# Nanobody mutations at the interface with a GreA/GreB C-terminal domain protein

The target is a bacterial transcription elongation factor GreA/GreB C-terminal domain-containing protein.

Target sequence: MDKRKVVERIQEYLAAELKAASTSSSPDAEQAAAELSRLQLMYRFLPIRELGAEDVVCPAALVELQFGAARAFYFIAPQGGGLITEVDGHPVQVLTPRSPIGEALMGRRVGDRVQVQTRGGVREYMVLSIR

Starting nanobody, numbered sequentially along the chain: QVQLQESGGGLVQPGGSLRLSCAASGSISKFNLMGWYRQAPGKQREQVATIYRKFSPLYADSVKGRFTISRDNAKNTVYLQMNSLKPEDTAVYYCNAIWTDDDGVVEVSWGQGTQVTVSS

In silico complex, binder last:
């Protein structure tokens, strides 16, 4: 999973949504377009740097988690969040530091175990990689 | 376990059209997204079109204006309408679906693929 492709994918979605919103003149569409433009600008100037085993989970990190036999990729966006997207068919969840999983992950290192409260109970993840 | 089955592939002349179908074994209303991907011989699999529950569809640049993705929740099926086909569209086309279960675990399912061949 390439972090630069993840960011690129998110920007493609924002651009498409902004174009769709701009074809409407309703007040709701104008407010949505303003928010989308703000997020698009944030991503355009977001510093993307390579992280590794010595780094901690932080904003703009791409984090791989393990839960049982399953693996999941999470991109920690400074703002926005709530998008489930993909790169080449591989799922990526876009979260913020204020989300339940994001809060549990911030400051963690590769090899850490984190617990997140879900509707089905407490779920334990292990941090496999930070990029 | 969600099963996906592609259909509608075949041989077509340049400039022709095909409509691919991806039928799911269960309700597609729960999916966060479904997509079409293609793989030509000797190339990496690439995204073609993605349809979201909440967002506008996203297309690869090479197919914009020629391909349209759509869904029919009543038939649990996603379609790819392919118009103005070119030889470079020749590939095996795969459908997938991505969703989050009630516990926040992301699930993915892939179909087996359908061949599209564009040649004279």

All structures and effects on binding are computed rather than measured, and may be mistaken.

## CDR contacts with the target's helix and strands

Trial 1 makes N32T/L58D in the binder, where N32 in CDR1 rests against target I84 and L58 in CDR2 against the helical residues E12 and Y13. Predicted affinity falls steeply, and no reliable binding pose emerges. Aspartate may be repelled by target E12, but its effect cannot be separated from that of T32.

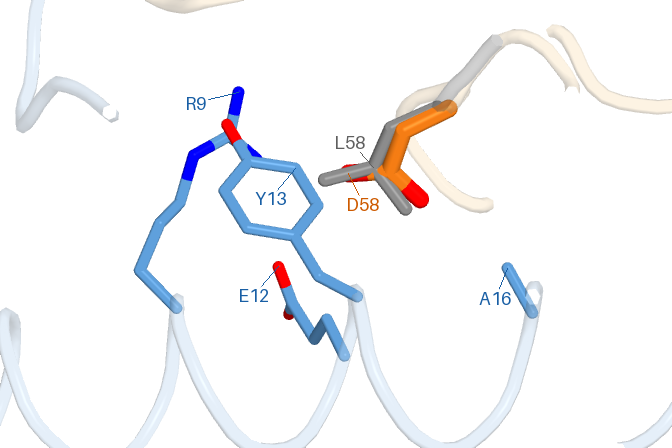
L58D laid onto the earlier pose, with the old side chain gray, the new one orange, and target R9, E12, Y13 and A16 blue. The close-ups each come from a single predicted structure, whose polar contacts are dashed; the text goes by what most predictions agree on, which may be fewer bonds.

Trial 2 tests K54->G in CDR2, removing a lysine that has no consistent contact with the target. There is a large fall in predicted affinity, again without a dependable pose. The contacts offer no explanation, though glycine could alter the loop's shape.

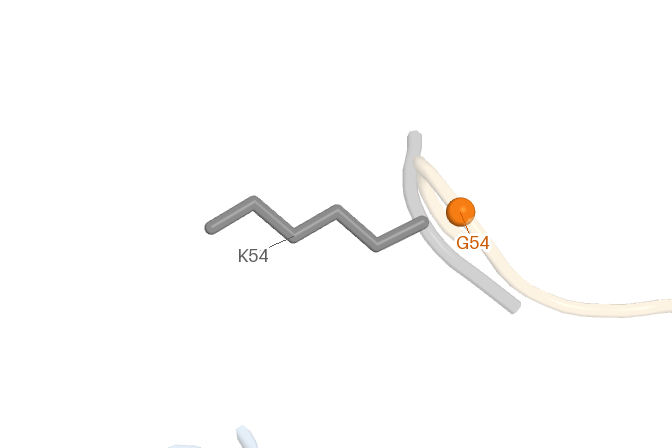
K54G laid onto the earlier pose, with no target residue close enough to draw.

Trial 3 introduces I98R/D102W in CDR3. Binder I98 lies against target P91, and D102 has a backbone hydrogen bond with target R119. Predicted affinity falls sharply, and the binder's placement becomes uncertain. Both replacements are bulkier, and either could disturb the loop's fit.

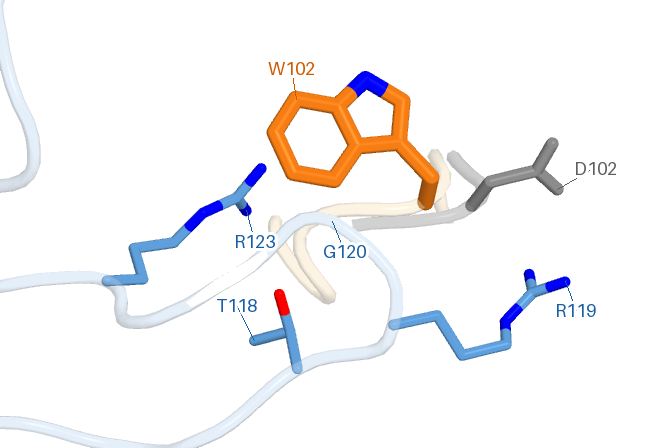
D102W laid onto the earlier pose, near target T118, R119, G120 and R123.

Trial 4 combines Y52L/K54G in CDR2. Binder Y52 touches target Y13 and hydrogen-bonds to T85, while K54 has no lasting partner. Predicted affinity rises greatly, making this the best design so far. L52 keeps the Y13 contact without the hydrogen bond, G54 grazes target E17, and binder D103 stops packing against target R123. These contacts do not explain the gain. Since G54 alone fared badly, leucine matters in this setting, perhaps by letting the altered loop settle differently.

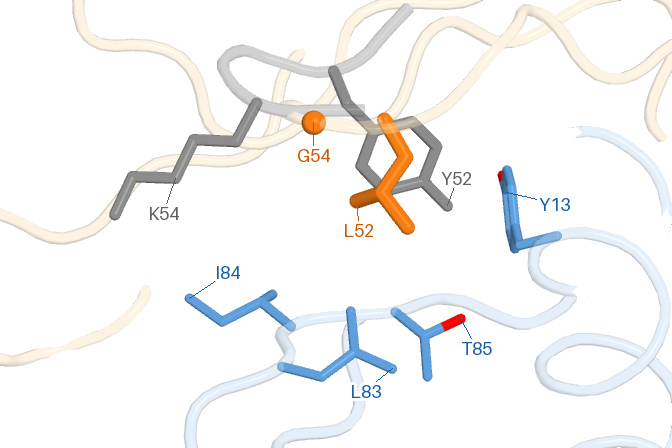
Y52L/K54G, with target Y13, L83, I84 and T85.

Trial 5 makes V105->I at a CDR3 position that meets target F67. Predicted affinity rises, and the mutation is carried forward. I105 still touches F67, and binder framework residue W110 gains contact with target D88. The extra methylene may fit the aromatic surface more closely.

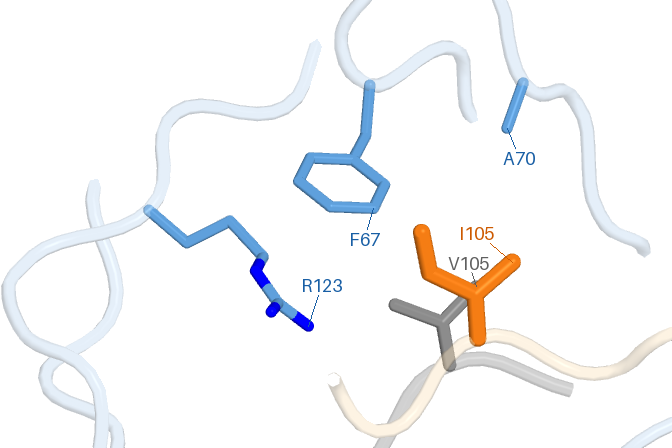
V105I beside target F67, A70 and R123.

Trial 6 pairs N32G/S56N. Binder N32 contacts target I84, and S56 in CDR2 hydrogen-bonds to target E17 through both backbone and side chain. The result is a large fall in predicted affinity, with no trustworthy pose. Glycine removes a packing side chain and asparagine changes the hydrogen-bond geometry, so either may be responsible.

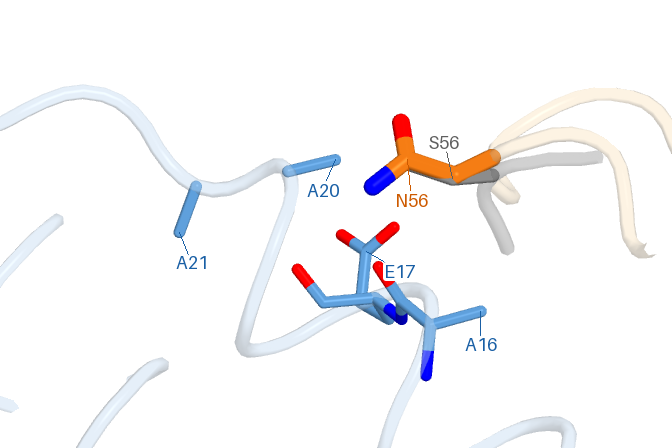
S56N laid onto the earlier pose, near target A16, E17, A20 and A21.

Trial 7 makes L52Y/D103F. Binder L52 sits against target Y13, and D103 in CDR3 has a backbone hydrogen bond with target R123. Predicted affinity falls far below that of the best design so far, and the pose is unresolved. Phenylalanine removes a negative charge near R123, but the tyrosine could also contribute, as it recreates the Y52 and G54 pairing of trial 2.

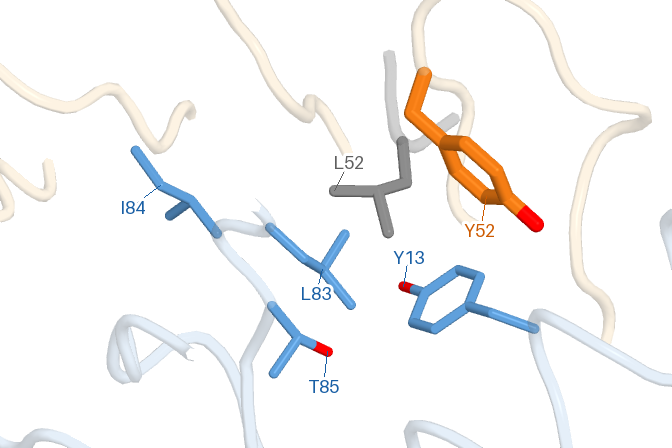
L52Y laid onto the earlier pose, near target Y13, L83, I84 and T85.

## CDR3 and CDR2 along the target's strands

Trial 8 tests V106->A in CDR3, shortening a side chain that touches target I84, P91 and Q93. Predicted affinity holds about level, and valine stays. A106 loses I84 but keeps the other two and adds a backbone hydrogen bond to Q93. Binder G104 also bonds to Q93, T100 reaches I84, and S56 meets target A16, while W110 leaves D88. These gains may offset the lost packing.

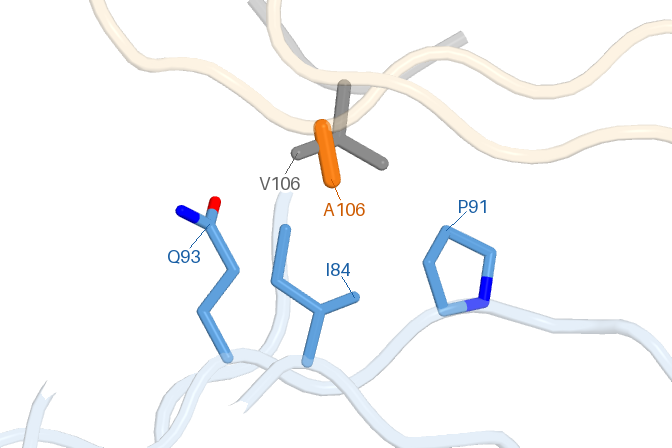
V106A with target I84, P91 and Q93.

Trial 9 makes I98->W, where the binder's isoleucine lies against target E86 and P91. Predicted affinity falls markedly. Tryptophan touches the same residues, but the pose shifts, and binder framework residue Y37 loses its packing against the target's D88 and G89 loop and its hydrogen bond to the G89 backbone. The indole is probably too large for this space.

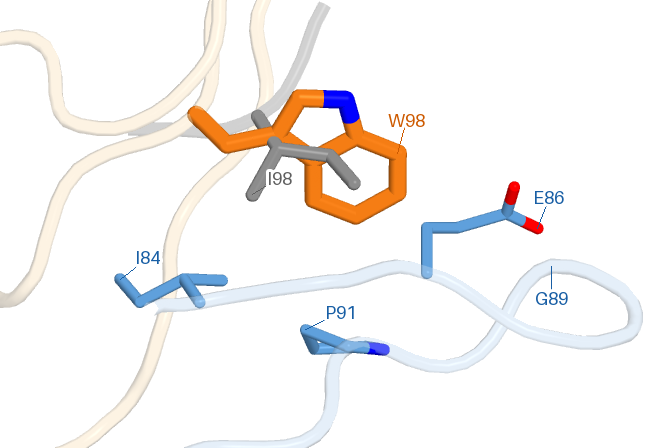
I98W among target I84, E86, G89 and P91.

Trial 10 introduces L52Y/P57T in CDR2. Binder L52 contacts target Y13, and P57 only brushes A16. Predicted affinity rises, giving a new best design so far. Y52 packs against target Y13 and T85 and hydrogen-bonds to T85, while T57 stays peripheral. Binder L33 gains contact with T85 and S56 with E17, although binder Q47 leaves target R9, and T50 and F55 leave Y13. Tyrosine accompanied losses in trials 2 and 7, so its value seems to depend on context. Removing proline may help the loop accommodate it, but neither mutation is isolated here.

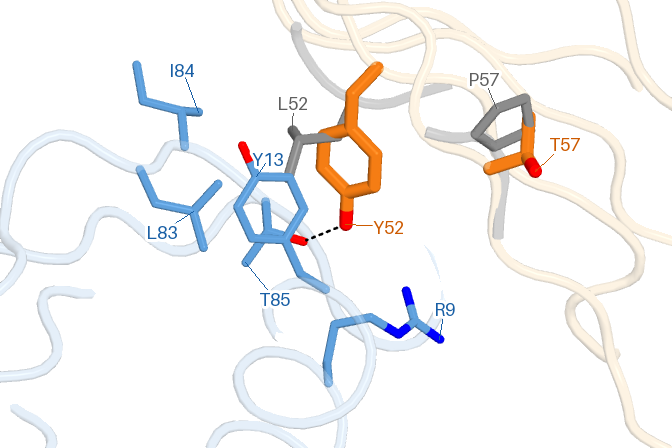
L52Y/P57T, with target R9, Y13, L83, I84 and T85.

Trial 11 combines N32L/I98F, at binder positions touching target I84 and target E86 and P91, respectively. A large fall in predicted affinity follows. L32 keeps I84 and F98 extends to target G89 and H90. Binder T50 bonds to E86 and I105 meets R123, but L33 and Y52 both lose target T85. Crowding by the ring would agree with the tryptophan result, although L32 may share the blame.

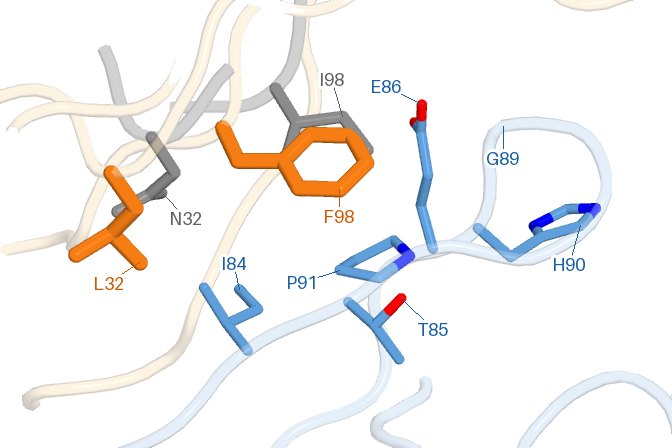
N32L/I98F with target I84, T85, E86, G89, H90 and P91.

Trial 12 makes L33Q/N96F. Binder L33 in CDR1 packs against target T85 and E86, and N96 in CDR3 lightly touches E86 and G89. Predicted affinity falls. Q33 only skims the strand, F96 rests on E86, and binder Y37 bonds to the target D88 backbone. Binder Y52 loses T85, and V106 loses Q93. Looser packing along the strand could stem from either mutation.

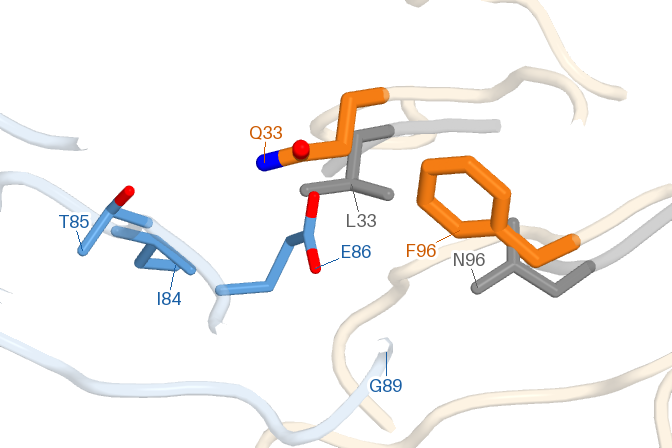
L33Q/N96F with target I84, T85, E86 and G89.

## The charged surface around target R9, E12 and E86

Trial 13 tests L58->R, replacing a binder leucine that touches target E12. Predicted affinity falls heavily. R58 forms salt bridges with target E12 and E86 but presses against the positively charged R9. Binder Y37 loses its E86 packing and G89 hydrogen bond, and Y52 its bond to T85. Repulsion and disruption of neighboring contacts probably outweigh the salt bridges.

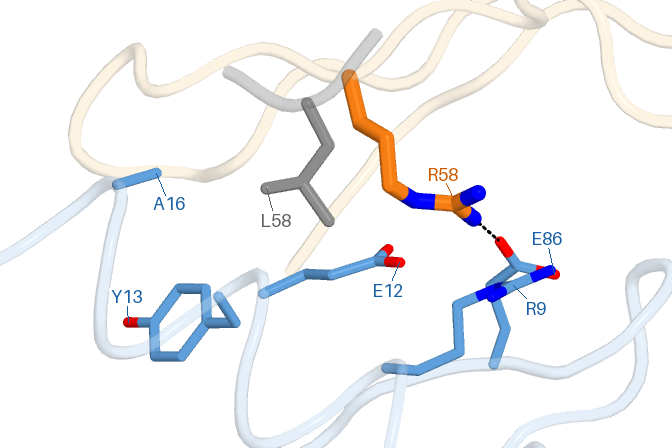
L58R among target R9, E12, Y13, A16 and E86.

Trial 14 pairs F55G/I98N. Binder F55 in CDR2 now has no stable target contact, and I98 lies against target E86 and P91. Predicted affinity rises, and this becomes the best design so far. N98 hydrogen-bonds to E86, while G55 remains without a partner. Binder T50 bonds to target R9 and L58 gains R9 and Y13, although Y37 loses packing against E86 and S56 against E17. A compact amide plausibly suits the E86 carboxylate, but a change in loop shape from G55 could also account for the gain.

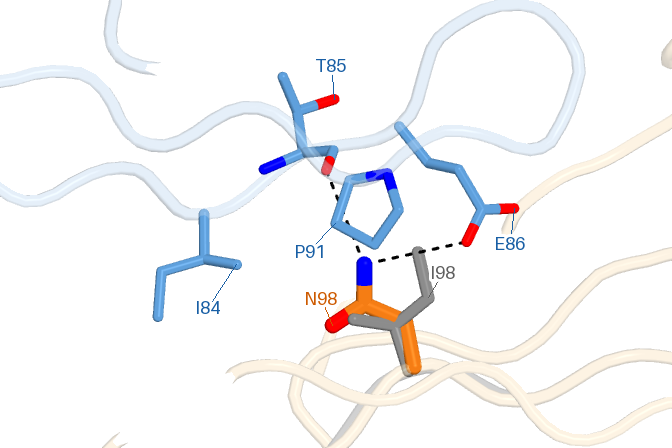
I98N beside target I84, T85, E86 and P91.

Trial 15 makes T57->S, where the binder's threonine grazes target A16. Predicted affinity is essentially unchanged, and threonine is kept. Serine makes the same faint contact, suggesting that the methyl group contributes little.

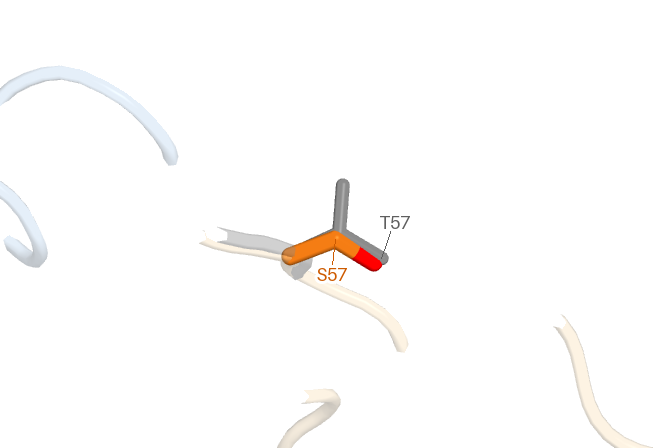
T57S, with no target residue close enough to draw.

Trial 16 introduces L58->E, at a binder leucine that now touches target R9, E12 and Y13. Predicted affinity falls. E58 forms a salt bridge with R9 and a hydrogen bond to the Y13 backbone, but lies close to the like-charged E12. Binder N98 loses its bond to E86, and Y37 trades packing against G89 for E86. With opposite target charges side by side, attraction to one seems to bring repulsion from the other.

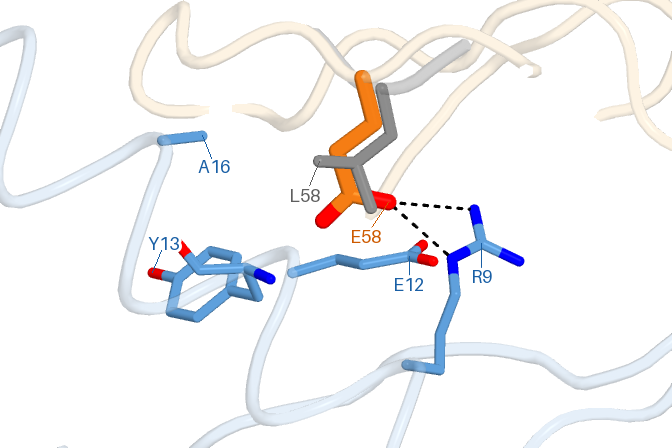
L58E with target R9, E12, Y13 and A16.

Trial 17 makes L58->R in the design carrying G55 and N98, removing the same leucine contacts with target R9, E12 and Y13. Predicted affinity falls by a wide margin. Arginine again bridges to target E12 and E86 while crowding R9. Binder T50 loses its hydrogen bond to R9, N96 its bond to E86, and Y52 its contact with L83. The repeated loss suggests that this mixed-charge patch prefers a neutral side chain.

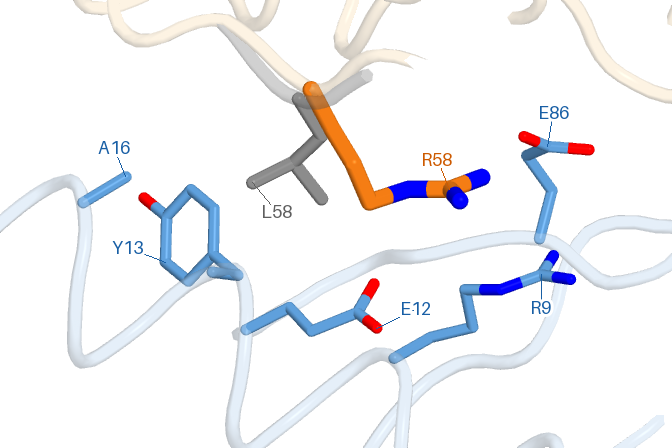
L58R beside target R9, E12, Y13, A16 and E86.

Trial 18 combines L33F/S56I. Binder L33 rests on target T85 and E86, and S56 hydrogen-bonds to target E17. The fall in predicted affinity is large. F33 adds contact with target I84, and I56 packs against Y13, A16 and E17 but has no hydroxyl to bond with. The pose shifts, binder N98 loses its bond to E86, and Y37 exchanges packing against D88 for E86. Added bulk at either position may displace the binder.

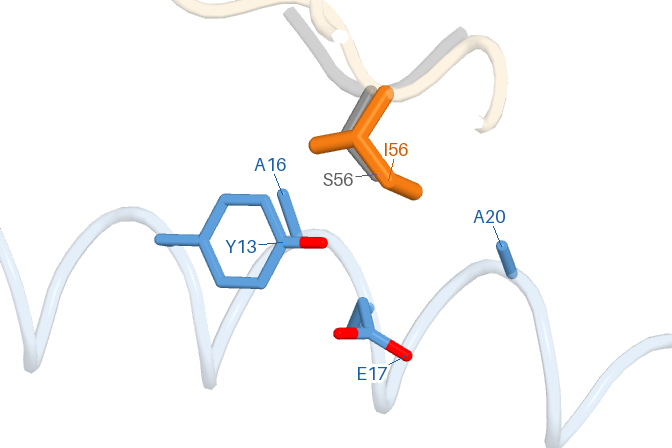
S56I with target Y13, A16, E17 and A20.

## The interface as a whole

The best design overall comes from trial 14 and differs from the start by K54G/F55G/P57T/I98N/V105I. Its predicted affinity is far higher than the starting nanobody's, and its interface is modelled with confidence.

Final sequence: QVQLQESGGGLVQPGGSLRLSCAASGSISKFNLMGWYRQAPGKQREQVATIYRGGSTLYADSVKGRFTISRDNAKNTVYLQMNSLKPEDTAVYYCNANWTDDDGIVEVSWGQGTQVTVSS

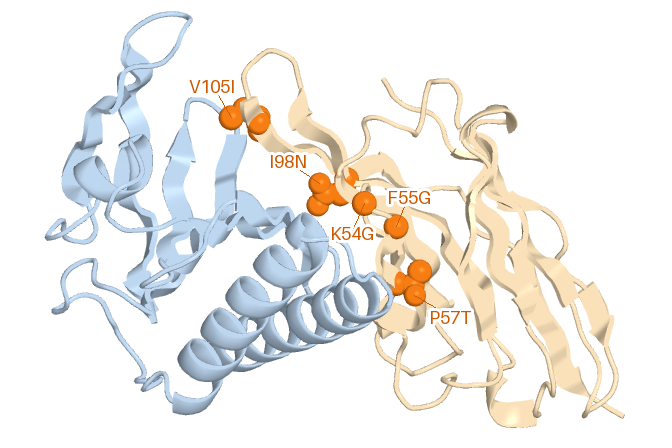
The final complex, with the target pale blue, the binder pale orange, and side chains that differ from the start as orange spheres.

The predictions favor a binder that surrounds target E86 with neutral hydrogen-bond donors, here Y37, N96 and N98, with Y37 also holding the D88 and G89 loop. Binder N32, L33 and Y52 cover the target strand from L83 to E86, and Y52 adds a hydrogen bond to T85, though its benefit depends on the surrounding loop. On the target's helix, the favored arrangement is an uncharged leucine at binder position 58 across R9, E12 and Y13, with small hydroxyl side chains at 50 and 56 bonding to R9 and E17.

In CDR3, the predictions favor modest aliphatic side chains at 106 and 108 over target P91, and retain a backbone bond from D103 to target R123. Isoleucine is preferred to valine at 105, although its F67 contact is not a steady feature of the final model. Binder position 106 tolerates alanine, and 57 tolerates serine.

The clearest things to avoid are a charge of either sign at binder position 58 and a large aromatic ring at 98. Replacements at 32, 33, 56, 96, 102 and 103 also accompany predicted losses, but only in pairs, so the evidence against each is weaker. New salt bridges or extra packing are not favored when they cost the existing hydrogen bonds to target T85, E86 and G89.